# Fitting an antibody to a Roadblock/LC7 domain

A tryptophan on a β-strand marks this binding site, with a methionine beside it and acidic side chains nearby. The target is a Roadblock/LC7 domain-containing protein from Comamonadaceae, and the binder is an antibody Fv. All structures and binding outcomes here are computed, not measured.

Target: MTTVEAFIYQLAAFPGVEGCALVDADTGMAWHHAGSMPDMEQIGEASIEFWRVHKRLSSHFRDFGNFNSSAHSFANRVIALFPCSREPALVLVCVATKGNIDWVRWGEKLAGLKHALALPRDQHLAGG

Starting antibody: VH: QVQLQHSGGGLEQPGGSLRISCAASGFTFSSYFMSWVRQAPGKGLQWVSTIKPSGSSAHYADSVRGRFTVSRDTSKNMVYLQMNSLRVEDTALYYCVKIYFYLDFWGQGTLVTVSS VL: DIQMTQSPATLSVSPGETVTLSCRASQSDESTVAWYRHKAGQAPMILVSGTSNLYSGAPARFSGSGYGTEFTLTITSLQSEDFAVYYCLQRYRGSYTFGQGTKVEVK

Here is the predicted structure of the unmutated complex.
Amino acid sequence: MTTVEAFIYQLAAFPGVEGCALVDADTGMAWHHAGSMPDMEQIGEASIEFWRVHKRLSSHFRDFGNFNSSAHSFANRVIALFPCSREPALVLVCVATKGNIDWVRWGEKLAGLKHALALPRDQHLAGG
Amino acid sequence: QVQLQHSGGGLEQPGGSLRISCAASGFTFSSYFMSWVRQAPGKGLQWVSTIKPSGSSAHYADSVRGRFTVSRDTSKNMVYLQMNSLRVEDTALYYCVKIYFYLDFWGQGTLVTVSS
Amino acid sequence: DIQMTQSPATLSVSPGETVTLSCRASQSDESTVAWYRHKAGQAPMILVSGTSNLYSGAPARFSGSGYGTEFTLTITSLQSEDFAVYYCLQRYRGSYTFGQGTKVEVK
């Protein structure tokens, strides 16, 4: 198991989080997914279209600063999208309940994933 | 060290079948997408297929869809390309490629020749 | 399907020159391109990803740019190992599409 894959499992293991998927925004294919959500891979891949809309419209919002995240609220769940890497273009898709989730600690774990993705590719290969 | 070792190339008749293989070592095989890319004599590079790390799904170029099947065996660190209904235009050097978001590490290739 | 058209087909230049290679996508889809150098008898080498990002291990003399459907690769101070065929690549919706290649040869 690579370091990046391990972060996906850890992010999906938080109470209230039902699944995570790391999706390649260019190909639309999930690299890794984890959690209890039965169709997490398919949900992650479908959800990348929300990020593509933000990317396509981003020139309208460039005075707002860097895009950080989006959240799409349903009756019982939230789908949240977090750009994790610009090159390659990777987005973490998170499906979570609307209950008490420790988003502060989850965000610290996400920062760890972003750091791991920023390392030279040789260090990504050393995962195990 | 990353290594991609080819086997299984050769000569076939049009309409025939052939399986080519790629043995991977030096990286966590089950964590990476794998691709096949080919180059016909005197031609440029052409992507053929890509398979997810899990092996759960794959994508194919239009020219091979329905005739070629990519698969992987994580217990043996192997990638396979089953080529059915071969055509003369399938003649090419076939590269096995490890994907790290892009076509990152390439094997040496194996030659497939389709002629009557 | 997206087609990637490279120009020129062949470029004859001297060592030390600066050259610019072009790649055009048949339609805009917000995707980026990568550039590869393919020397005879060797595996292709990625030079640029994400249209403009120098890939780890690629020489600093390579740079990429582009927007919409128009993309370029620039090689400054061309070295002997740079006489090769160059390909642009687009990743789009589960597919990878190479251009037909530009051959850079010694004048």

HC and LC mark the antibody's heavy and light chains, and residues without either label belong to the target. Numbering is sequential along each chain. Each mutant is made from, and compared with, the best design so far, called the parent sequence.

## The target's helices and Glu87

Problem 1. HC Tyr100, in CDR-H3, lies against Trp31, Arg121 and His124 and hydrogen-bonds to His124. LC Tyr92 only grazes Asp26. What do HC Tyr100Ser and LC Tyr92Ile do together?

Solution. Predicted affinity falls sharply. The complex cannot be modelled reliably. Losing the well-packed HC ring is the likelier cause, though the mutations are not tested separately.

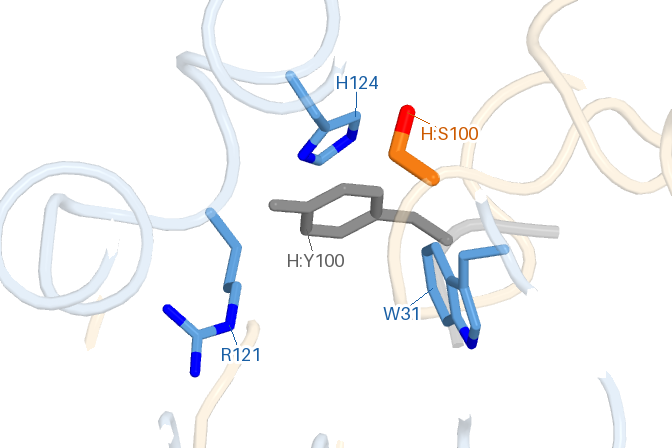
HC Tyr100Ser, with the old side chain gray, the new one orange, and target residues Trp31, Arg121 and His124 blue. Each close-up shows one of several predicted models, with close polar atoms joined by dashes; the text goes by what most predictions agree on, which may be fewer bonds.

Problem 2. HC Ser31 hydrogen-bonds to Glu5, and LC Asn53 rests against Glu87. How does HC Ser31Thr with LC Asn53Lys fare?

Solution. This mutant scores below the parent sequence. Its placement is too uncertain to show why, but offering a lysine to a nearby glutamate evidently guarantees no gain.

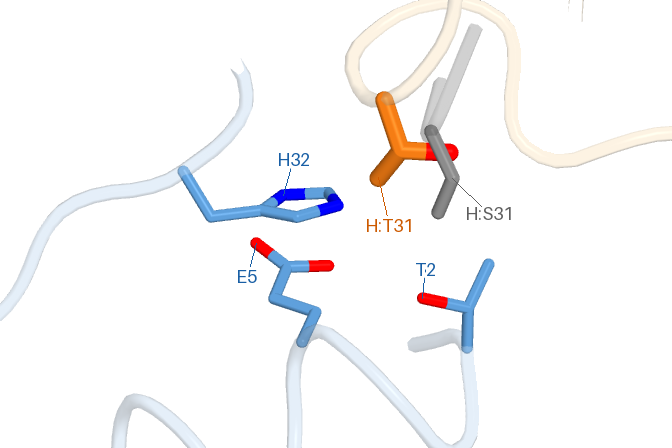
HC Ser31Thr with Thr2, Glu5 and His32.

Problem 3. HC Lys52 contacts Met29 and forms salt bridges with Glu41 and Glu45. HC Tyr102 hydrogen-bonds to Glu87, and HC Asp104 pairs with Arg121. What follows from HC Lys52Arg, HC Tyr102Lys and HC Asp104Gln?

Solution. Predicted binding is greatly reduced, and no dependable structure emerges. Reshaping one charge, adding another and removing a third may disrupt well-matched polar contacts.

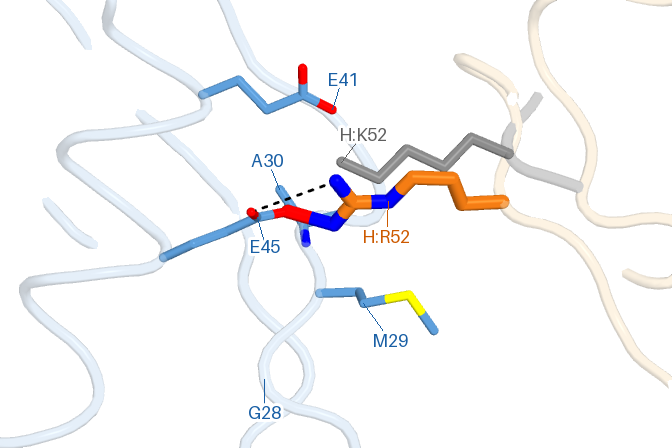
HC Lys52Arg with Met29, Glu41 and Glu45.

## Around the Asp26 loop

Problem 4. LC Thr32, in CDR-L1, makes only faint contact with Asp26. What is the effect of LC Thr32Ser?

Solution. Predicted binding is essentially unchanged, and the parent sequence stays. Serine brushes Asp26 and Glu87, suggesting that threonine's methyl group contributes little.

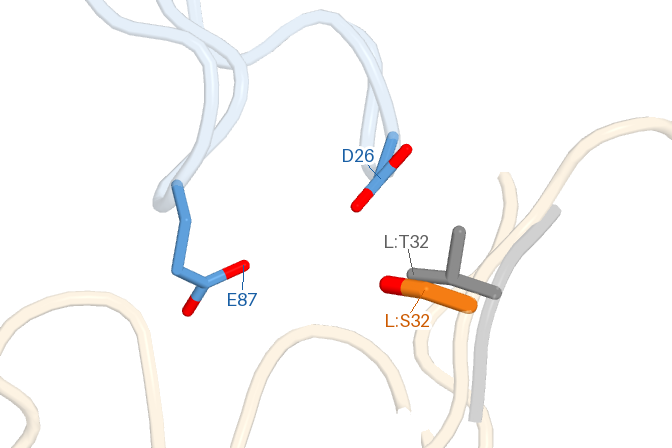
LC Thr32Ser with Asp26 and Glu87.

Problem 5. HC Ser56 just reaches Glu41. LC Glu30 has a backbone hydrogen bond with Lys55 and leans on Arg56. LC Arg93 bonds backbone to backbone with Asp26 and pairs with Glu49, although close to the positive Arg52. What happens with HC Ser56Asp, LC Glu30Asp and LC Arg93Gln?

Solution. The combination is expected to hurt. Without a trustworthy pose, possible explanations include losing the Glu49 salt bridge and placing an acid beside Glu41.

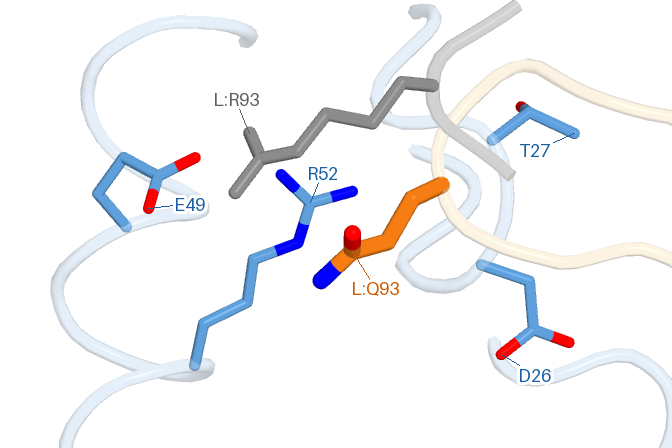
LC Arg93Gln with Asp26, Thr27, Glu49 and Arg52.

Problem 6. LC Gly94, in CDR-L3, offers only a hydrogen bond between its backbone and that of Thr27. What if LC Gly94Tyr is combined with HC Ser56Thr, beside Glu41, and LC Glu30Asp, beside Lys55 and Arg56?

Solution. Predicted affinity rises, and this mutant becomes the parent sequence. LC Tyr94 keeps the backbone bond, lies against Gly28, Met29 and Glu45, and hydrogen-bonds to Glu45. HC Thr56 and LC Asp30 hardly reach the target, so the tyrosine is the likeliest contributor, though it is not tested alone.

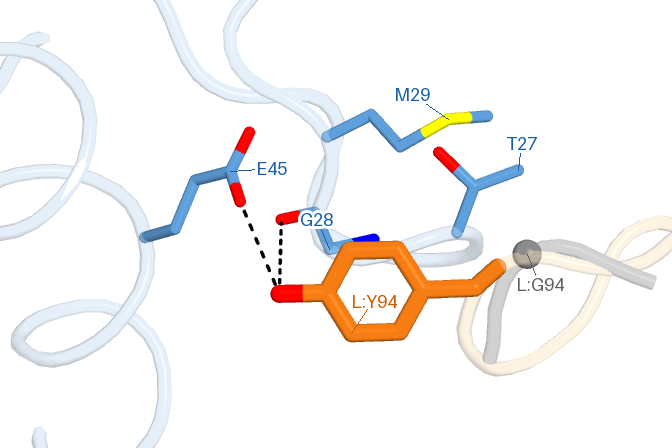
LC Gly94Tyr with Thr27, Gly28, Met29 and Glu45.

## The Trp31 strand and its neighbours

Problem 7. HC Phe33, in CDR-H1, covers Met29, Ala30 and Trp31. What does adding a hydroxyl through HC Phe33Tyr do?

Solution. The mutant scores about level with the parent sequence and is not kept. Tyrosine preserves the packing and hydrogen-bonds to the Ala30 backbone, while HC Asp104 loses its packing against Arg121. The new bond may merely repay the cost of stripping water from the hydroxyl.

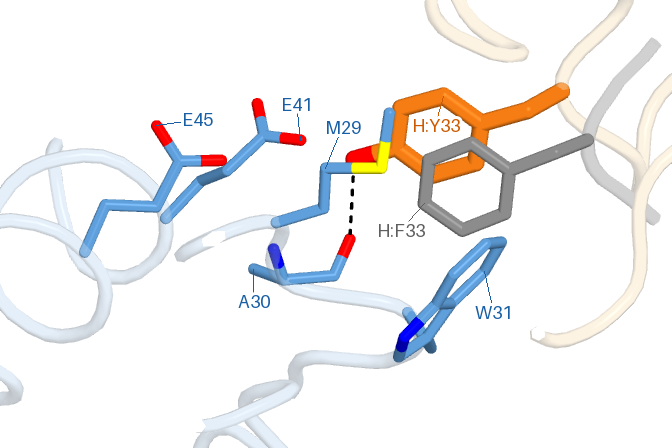
HC Phe33Tyr with Met29, Ala30 and Trp31.

Problem 8. HC Pro53, in CDR-H2, skims Trp31. How does HC Pro53Lys compare?

Solution. Predicted binding is improved, and the mutation is carried forward. Lysine forms a salt bridge with Glu5 and a hydrogen bond to His32, although HC Asp104 again loses packing against Arg121. The long, positive side chain probably helps by reaching polar partners that proline cannot.

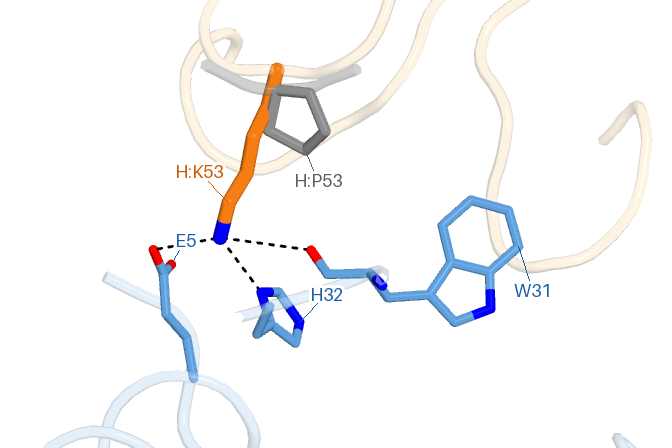
HC Pro53Lys with Glu5, Trp31 and His32.

Problem 9. LC Ser31 touches Asp26 only lightly. What comes of LC Ser31Trp?

Solution. Predicted affinity falls. Tryptophan presses against Asp26, and HC Tyr32 trades its contact with Leu125 for one with Thr2. A bulky, mostly nonpolar ring may be a poor neighbour for a carboxylate that favors water or charged partners.

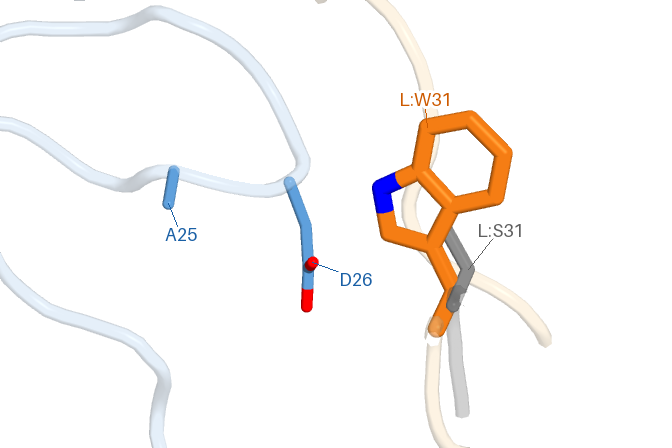
LC Ser31Trp with Ala25 and Asp26.

## The charged helices and nonpolar patch

Problem 10. HC Lys53 engages Glu5 and His32, while LC Tyr94 spans Thr27, Gly28, Met29 and Glu45. What do HC Lys53Pro and LC Tyr94Gly do together?

Solution. The mutant scores far below the parent sequence. Proline only grazes Trp31, and glycine retains just the Thr27 backbone bond. The drop is larger than the earlier gain from HC Lys53 alone, suggesting that the tyrosine also contributes.

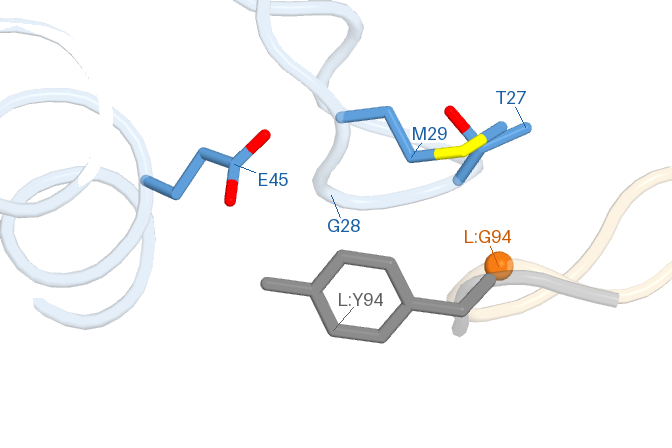
LC Tyr94Gly with Thr27, Gly28, Met29 and Glu45.

Problem 11. HC Lys52 meets Met29, Glu41 and Glu45. HC Phe101 nestles against Trp31, Pro88 and Leu90, and LC Tyr94 lies between the Thr27 loop and Glu45. How do HC Lys52Gly, HC Phe101Pro and LC Tyr94Gly fare?

Solution. Predicted binding is strongly reduced. The antibody shifts, the glycines make only marginal contact, and proline keeps just Pro88. HC Lys53 also lets go of Glu5 and His32. Removing so much packing and charge pairing probably unseats the interface, though no single mutation can be blamed.

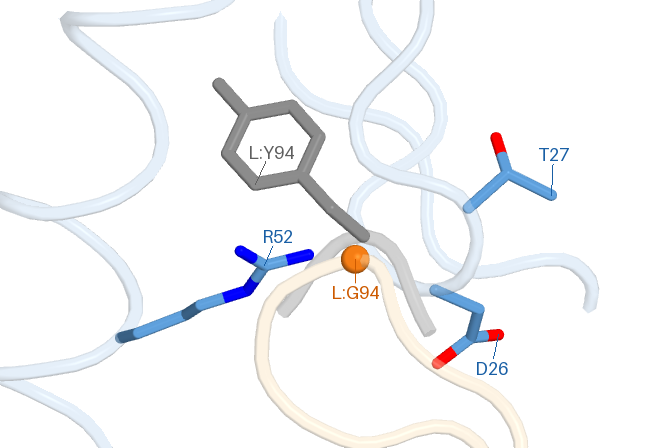
LC Tyr94Gly with Asp26, Thr27 and Arg52, the old binder superimposed on the new pose.

Problem 12. HC Tyr100 rests on Arg121 and hydrogen-bonds to His124. HC Tyr102 hydrogen-bonds to Glu87 and also contacts Pro88 and Arg121. What results from HC Tyr100Arg with HC Tyr102Phe?

Solution. The pair is expected to hurt badly. The new arginine sits near Arg121, phenylalanine scarcely reaches Glu87, and LC Tyr55 loses its Arg121 contact. Charge repulsion and lost hydrogen bonds are both plausible causes.

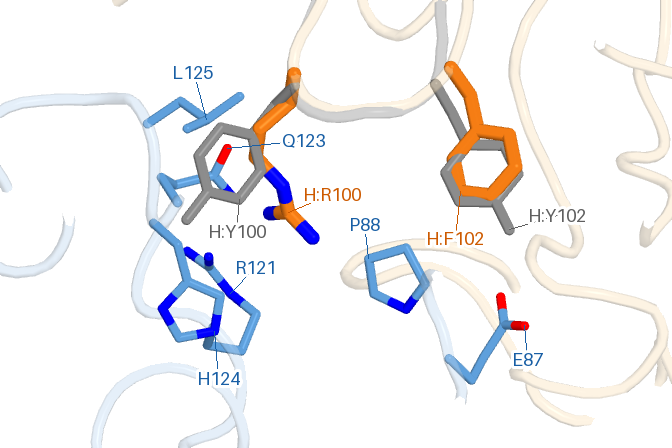
HC Tyr100Arg and HC Tyr102Phe with Glu87, Pro88, Arg121 and His124.

## The surface around Met29

Problem 13. HC Phe33 sits against Met29 and Trp31. What does the larger ring of HC Phe33Trp do?

Solution. Predicted binding is reduced. Tryptophan touches the same partners, but HC Lys52 loses Met29 and its Glu45 salt bridge, and LC Arg93 loses its backbone bond to Asp26. The extra bulk probably disturbs its neighbours, outweighing gains such as a hydrogen bond from LC Thr32 to Asp26.

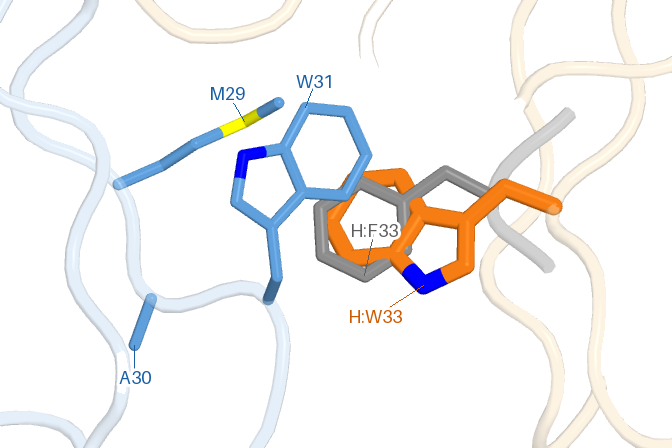
HC Phe33Trp with Met29, Ala30 and Trp31.

Problem 14. HC Leu103 has no consistent target contact, and LC Tyr96 lies against Met29. How does HC Leu103Phe with LC Tyr96Trp compare?

Solution. This mutant scores above the parent sequence and replaces it. LC Trp96 reaches across Thr27, Met29 and Trp31, and HC Tyr32 gains contact with Thr2. Broader nonpolar packing is the likely reason, although HC Phe103, still off the target, could help indirectly.

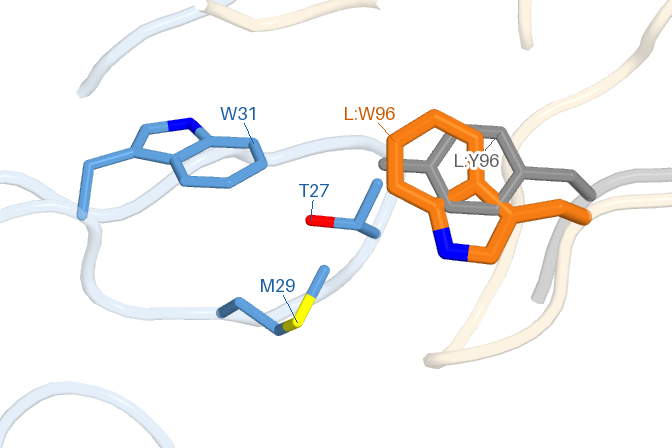
LC Tyr96Trp with Thr27, Met29 and Trp31.

Problem 15. LC Trp96 covers Thr27, Met29 and Trp31. What is the effect of LC Trp96Lys?

Solution. Predicted affinity falls steeply. Lysine merely brushes Met29, and backbone bonds from LC Tyr94 to Thr27 and LC Gly50 to Glu87 disappear. A flexible, charged chain apparently cannot replace a broad ring on this largely nonpolar patch.

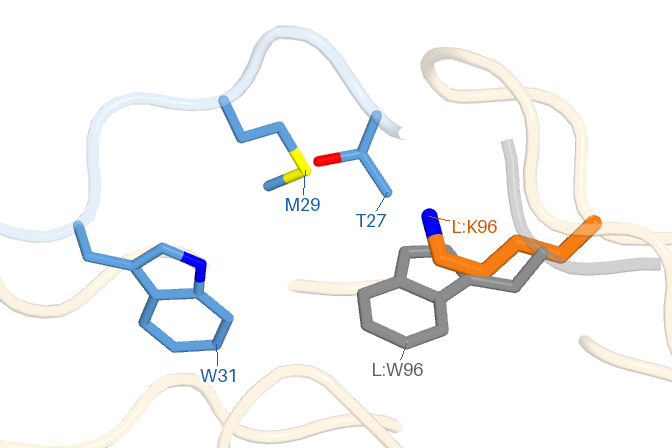
LC Trp96Lys with Thr27, Met29 and Trp31.

## The whole interface

The best design is mutant 14, with predicted binding far above that of the start. It carries HC Pro53Lys, HC Ser56Thr, HC Leu103Phe, LC Glu30Asp, LC Gly94Tyr and LC Tyr96Trp.

Final antibody: VH: QVQLQHSGGGLEQPGGSLRISCAASGFTFSSYFMSWVRQAPGKGLQWVSTIKKSGTSAHYADSVRGRFTVSRDTSKNMVYLQMNSLRVEDTALYYCVKIYFYFDFWGQGTLVTVSS VL: DIQMTQSPATLSVSPGETVTLSCRASQSDDSTVAWYRHKAGQAPMILVSGTSNLYSGAPARFSGSGYGTEFTLTITSLQSEDFAVYYCLQRYRYSWTFGQGTKVEVK

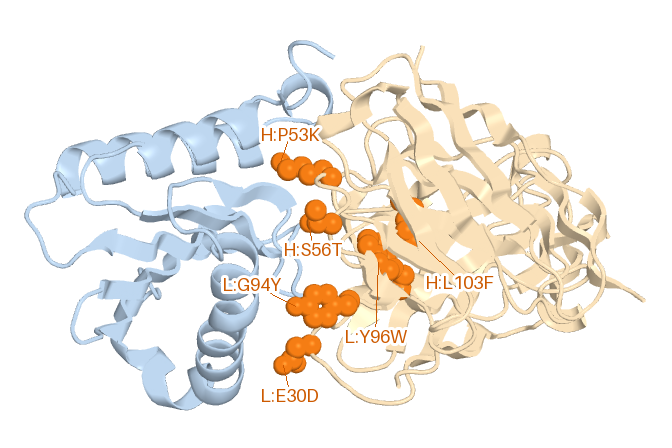
The final complex, with the target pale blue, the antibody pale orange and side chains that differ from the start as orange spheres.

The predictions favor aromatic cover over Met29 and Trp31: tryptophan at LC 96, phenylalanine at HC 101, and phenylalanine or tyrosine at HC 33. Around that core, they favor tyrosines that can hydrogen-bond, at LC 94, HC 100 and HC 102. They also favor complementary charges, with lysines at HC 52 and HC 53 and arginine at LC 93 facing glutamates, and aspartate at HC 104 facing Arg121. Of these preferences, only those at HC 33, HC 53 and LC 96 are backed by single mutations.

The models argue against tryptophan at HC 33 or LC 31, lysine at LC 96, added positive charge beside Arg121, and trimming away the rings that cover the site.